# Designing a minibinder against MraZ

The target is the transcriptional regulator MraZ from Algoriphagus.

Target sequence: MFNCRYDCKLDPKGRLVLPSKIKGAIPEANGNALMLQMAADRCLKLYPMVEFRKLESQVNALSDHNEETRRLKRSFFTRITEVELDSAGRFLIPKAFQEYAGLDKDVILVGVGSKIEMWSADRYKDFVIEDDIEMSKQMEKHLS

Starting binder sequence: MISLEEIRRLLKPLKPPKDQDELEDEEFFERQVRKIEEILKSLGITLIIPEGDTVYLISKNGKEIEMPKYVLYNPRYGLAYNIYEVLQ

Nothing here is measured: every structure and every effect on binding is a computed prediction.

## Helix 2 and helix 5

The first variant mutates the binder at two sites, Q20L and E85D. Q20, in helix 2, only grazes target K13, L92, I93 and K95; E85, in helix 5, lies against target R70 and R74 and pairs with R70. Relative to the start, the predicted outcome is a gain, and this variant becomes the parent sequence, the one to build on and compare against. L20 packs against target K13, G14, L92 and K95, with a backbone hydrogen bond to K13, while the shorter D85 forms salt bridges to both arginines. Either mutation could be responsible.

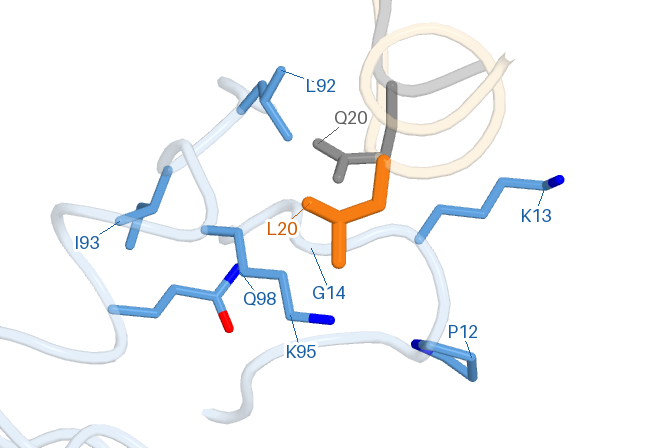
Q20L near target K13, G14, L92 and K95, with the old side chain gray, the new one orange and target residues blue. These views use one predicted model apiece and draw its polar contacts as dashes; the discussion ignores those that don't recur across predictions.

N82F replaces a helix 5 asparagine that rests on target R74. Once it is introduced, the modelled interaction strengthens greatly, and the mutation is kept. F82 covers both R74 and T78 of the target. Arginine's hydrocarbon stem and threonine's methyl group probably suit a nonpolar partner better than an amide.

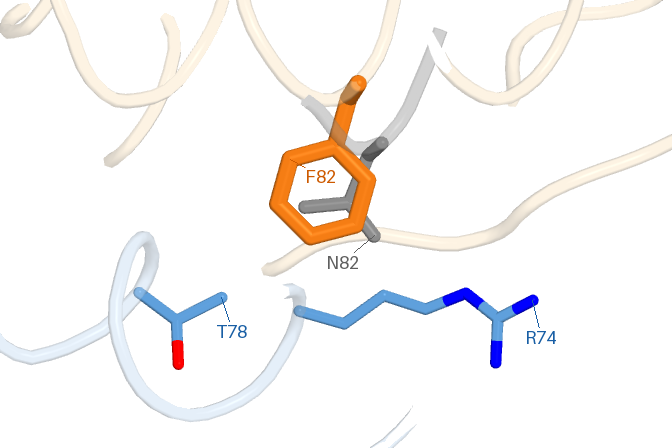
N82F beside target R74 and T78.

Q88N shortens the binder's last residue, which has no stable contact with the target. In the prediction it appears neutral, and Q88 stays. N88 finds no lasting partner either, which likely explains the indifference.

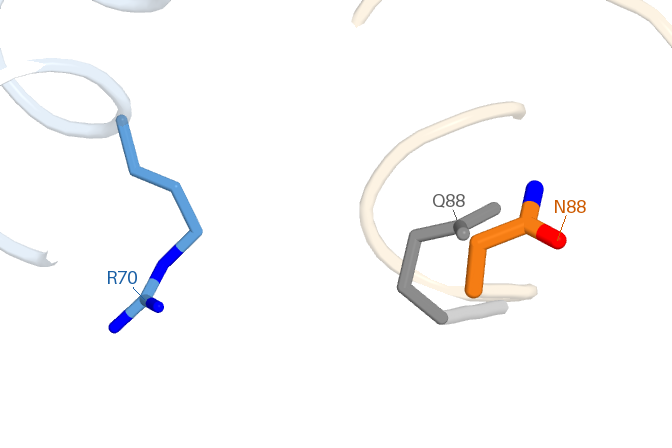
Q88N with target R70.

## Tyrosines and neighboring loops

Y70D replaces a helix 4 tyrosine that hydrogen-bonds to the backbone of target T78 and leans on target A96. Against the parent sequence, the computed outcome is a loss. D70 hardly reaches A96 and lacks the hydrogen bond, so aspartate seems too short for either job.

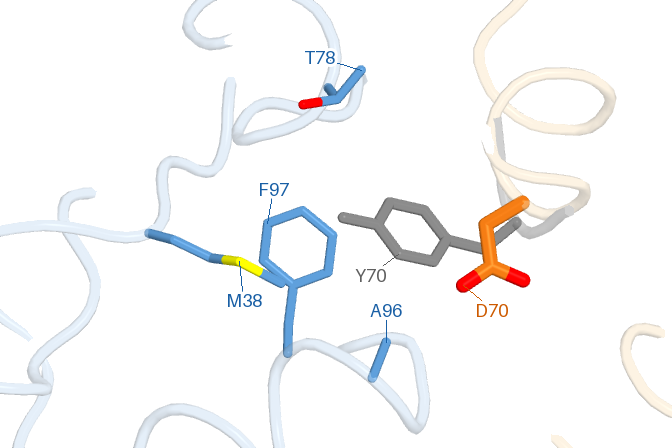
Y70D among target M38, T78, A96 and F97.

The next variant combines D19W with Y70H. Loop residue D19 lies against target K13 and R15, and Y70 bridges target T78 and A96. With both mutations, the predicted interaction weakens sharply. W19 lies on target R15 and R90, while H70 keeps A96 but not the hydrogen bond. Losing that bond and removing an acid from a basic patch may both contribute.

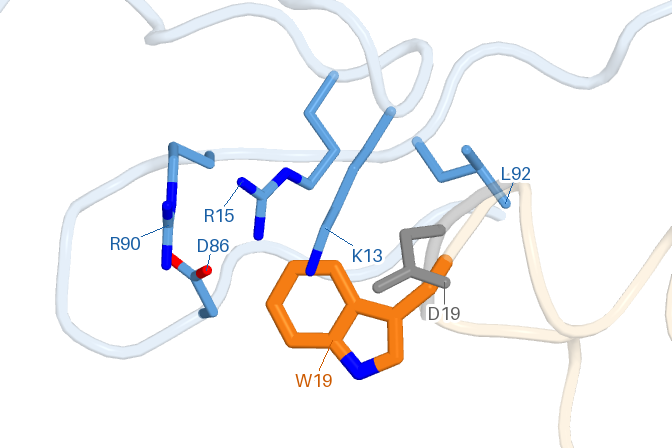
D19W near target K13, R15 and R90.

Y81F comes together with Q88F. Y81, in helix 5, packs against target K73, R74 and F77, while Q88 has no steady partner. In the model, the pair appears to compromise binding. F81 keeps the same three neighbors and F88 reaches target D64. These contacts do not explain the loss, and neither mutation can be singled out.

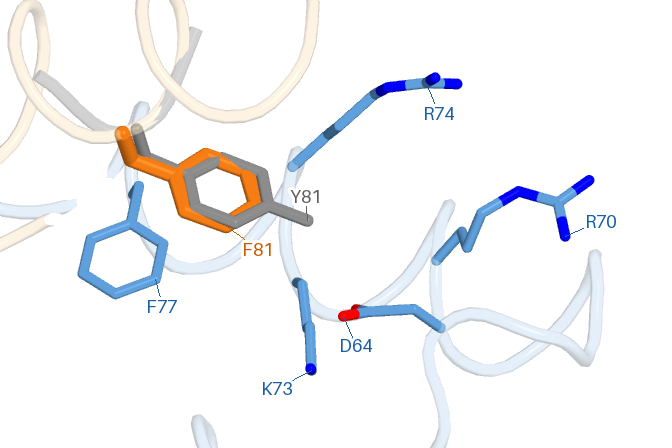
Y81F beside target K73, R74 and F77.

N74E and R76H alter one binder loop. N74 hydrogen-bonds to the backbone of target I80 and E82 and touches target T81; R76 forms a salt bridge with E82. The predicted outcome, compared with the parent sequence, is a large loss. E74 retains only the T81 contact, and H76 makes a hydrogen bond to E82 in place of the salt bridge. Plausibly, glutamate cannot replace an amide that both donates and accepts hydrogen bonds, and its charge sits badly near E82, but the two effects are entangled.

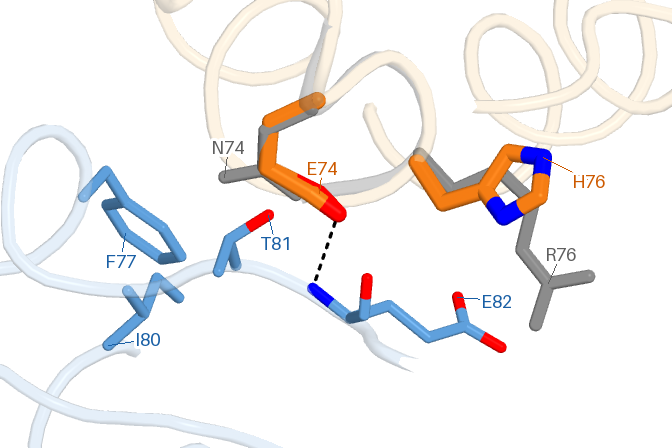
N74E and R76H along target I80, T81 and E82.

Y70F removes only the hydroxyl from the tyrosine spanning target T78 and A96. With this mutation, the computed interaction weakens. F70 still packs against A96 but makes no bond to the T78 backbone, which suggests that the hydroxyl itself matters.

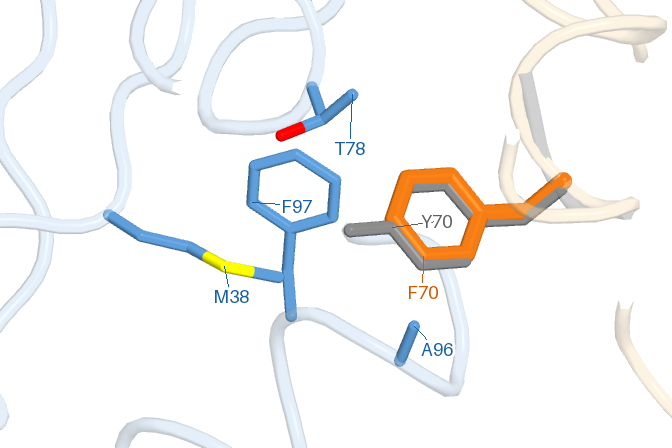
Y70F with target T78, A96 and F97.

## Around target L92 to K95

P17Y replaces a loop proline resting on target L92. In the prediction it appears to compromise binding. Y17 only brushes L92, and binder Y77 loses contact with target E56. Proline's rigidity may help shape the approach to helix 2.

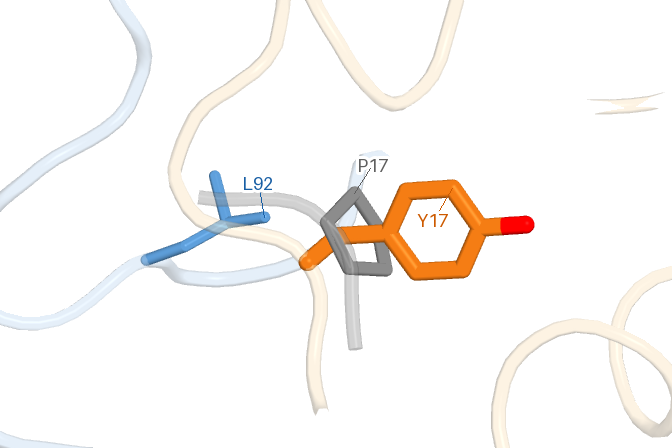
P17Y next to target L92.

L23E puts an acid in helix 2, where leucine packs against target P94 and K95. The predicted outcome against the parent sequence is a gain, and E23 is carried forward. It still touches P94 and now hydrogen-bonds to the K95 backbone, although binder P17 leaves target L92. The new bond, perhaps helped by the lysine's nearby positive charge, likely outweighs the lost packing.

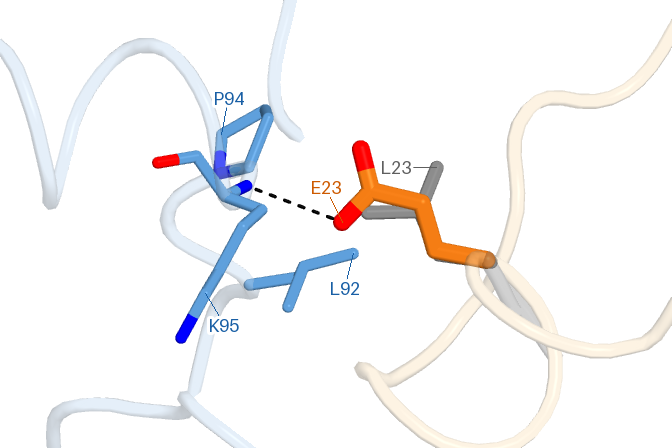
L23E beside target L92, P94 and K95.

## The flanks of the interface

R76V removes the loop arginine that pairs with target E82. Once it is introduced, the modelled interaction persists about unaltered, and R76 stays. V76 scarcely touches E82, so the salt bridge seems dispensable. This points toward N74E in the earlier double mutation, without isolating it.

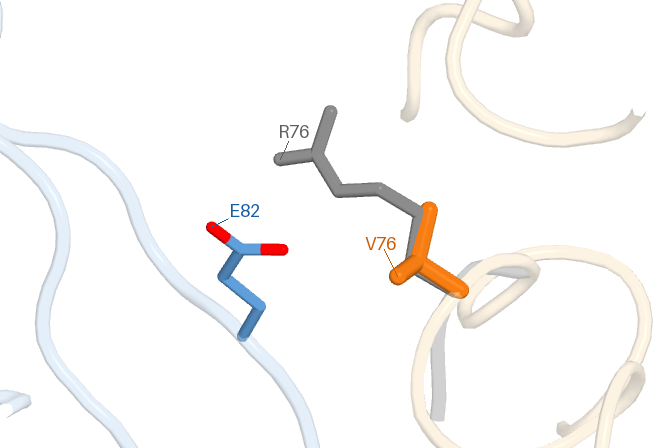
R76V opposite target E82.

I65Y enlarges a strand 3 residue that lies against target R74. In the model it appears neutral, and the parent sequence stands. Y65 makes no consistent target contact, so the isoleucine's packing probably adds little.

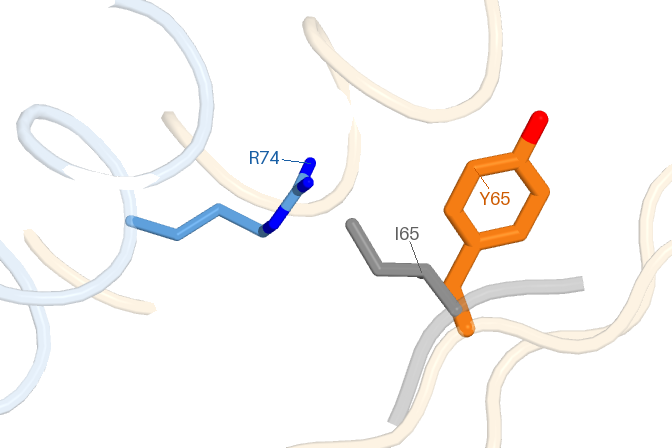
I65Y near target R74.

## The basic patches and their surroundings

D21M is paired with F82R. D21, in helix 2, forms a salt bridge with target K13, and F82 covers target R74 and T78. Against the parent sequence, the computed outcome is a large loss. The binder cannot be placed reliably, so its new contacts are unknown. Removing an acid beside a lysine and adding an arginine beside another could each be harmful.

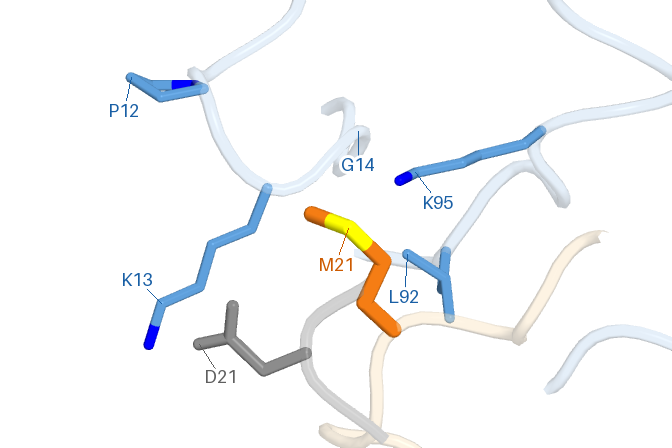
D21M near target K13, G14 and K95.

L20Q restores the starting glutamine where leucine contacts target K13, G14, L92 and K95. The predicted interaction holds about steady, and L20 is retained. Q20 keeps the backbone bond to K13 and trades some packing for a hydrogen bond to target Q98. This hints that E85D drove the first gain, though the surrounding sequence has since changed.

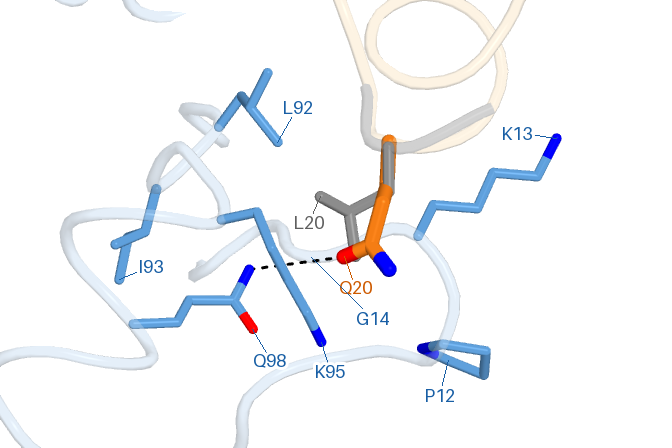
L20Q among target K13, L92, K95 and Q98.

F82L swaps the ring over target R74 and T78 for a branched aliphatic side chain. In the prediction it appears neutral, and F82 stays. L82 packs against both residues, so the site apparently favors nonpolar bulk without requiring an aromatic ring.

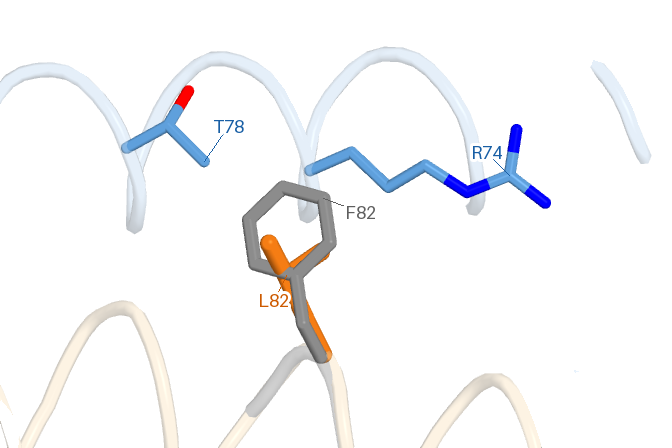
F82L against target R74 and T78.

G78L adds a side chain in helix 5, where glycine just grazes target F77. The modelled outcome, relative to the parent sequence, is a large loss. L78 presses against target F77 and T78, and binder Y84 loses its hydrogen bond to target D64. Despite the added contact, leucine probably wedges the helix out of position.

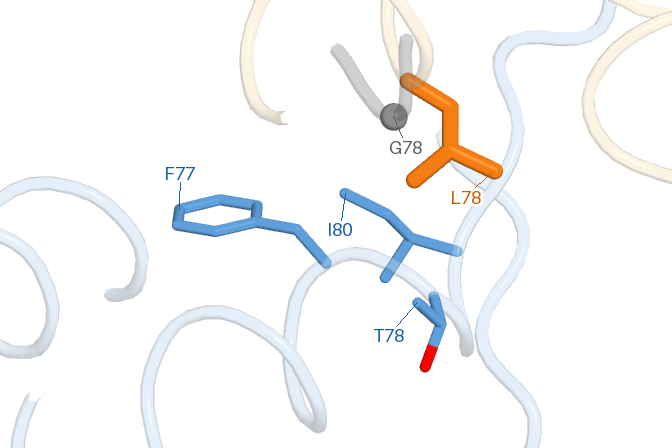
G78L facing target F77, T78 and I80.

L20S puts a small polar residue in place of the leucine touching target K13, G14, L92 and K95. The computed interaction is essentially unchanged, and the parent sequence stands. S20 keeps the backbone bond to K13 and adds another hydrogen bond to that backbone. Leucine, glutamine and serine all share the backbone bond, which may matter more than the side chain.

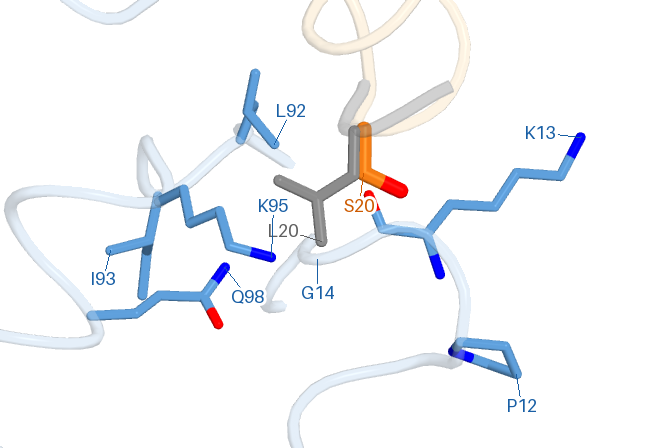
L20S beside target K13, G14 and L92.

Y70G and V71I change adjacent helix 4 residues. Y70 bonds to the backbone of target T78 and packs against target A96, while V71 only skims T78. In the model, the pair appears to compromise binding severely, and no reliable binding arrangement emerges. Losing the tyrosine fits the other results at this position, and glycine may loosen the helix, but V71I could also contribute.

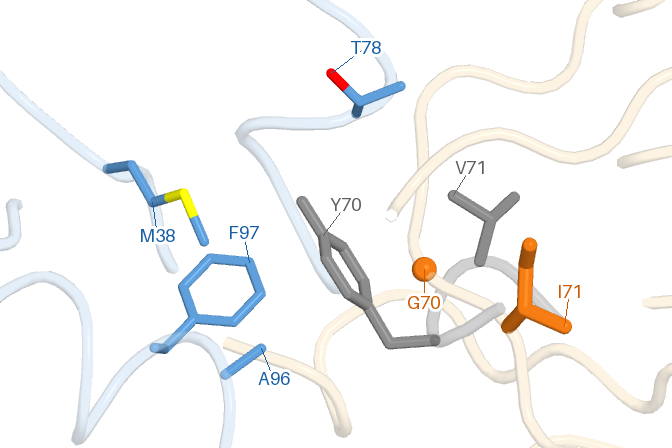
Y70G and V71I, overlaid on the parent sequence's pose, with target M38, T78, A96 and F97.

## The whole interface

The best design overall carries Q20L, L23E, N82F and E85D. Its predicted binding is far better than the start's, and its interface is modelled with confidence.

Final binder sequence: MISLEEIRRLLKPLKPPKDLDEEEDEEFFERQVRKIEEILKSLGITLIIPEGDTVYLISKNGKEIEMPKYVLYNPRYGLAYFIYDVLQ

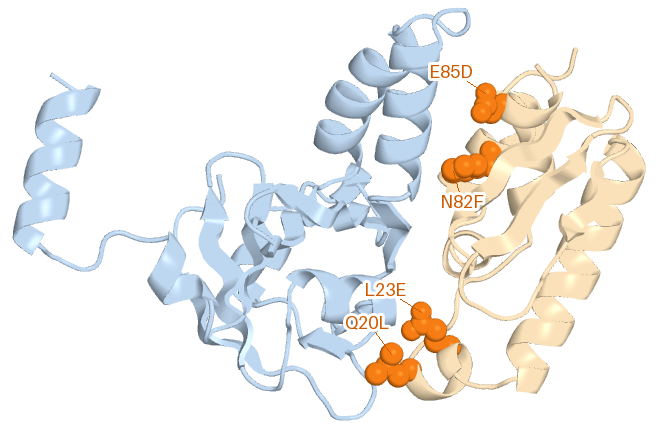
The final complex, with the target pale blue, the binder pale orange and side chains that differ from the start as orange spheres.

The predictions favor a binder whose helix 5 fits closely against the target's surface from R70 to T78. That means a nonpolar residue at binder position 82, phenylalanine or leucine, and glycine at 78, where there seems to be little room. Binder Y81 and the R70/R74 partner D85 are worth keeping, though neither is tested alone. Position 70 calls for tyrosine, whose hydroxyl reaches the target's T78 backbone. Binder N74 bonds to the target's I80 backbone, and Y77, never mutated, covers target M35, M49 and F52.

Around helix 2, the predictions favor glutamate at binder position 23, and proline over tyrosine at 17. Binder positions 20, 65, 76 and 88 tolerate the single substitutions tried. The changes to avoid are bulk at 78, loss of the hydroxyl at 70 and, on the weaker evidence of paired mutations, an acid at 74, a positive charge at 82, or removal of the acids at 19 and 21 that face target K13.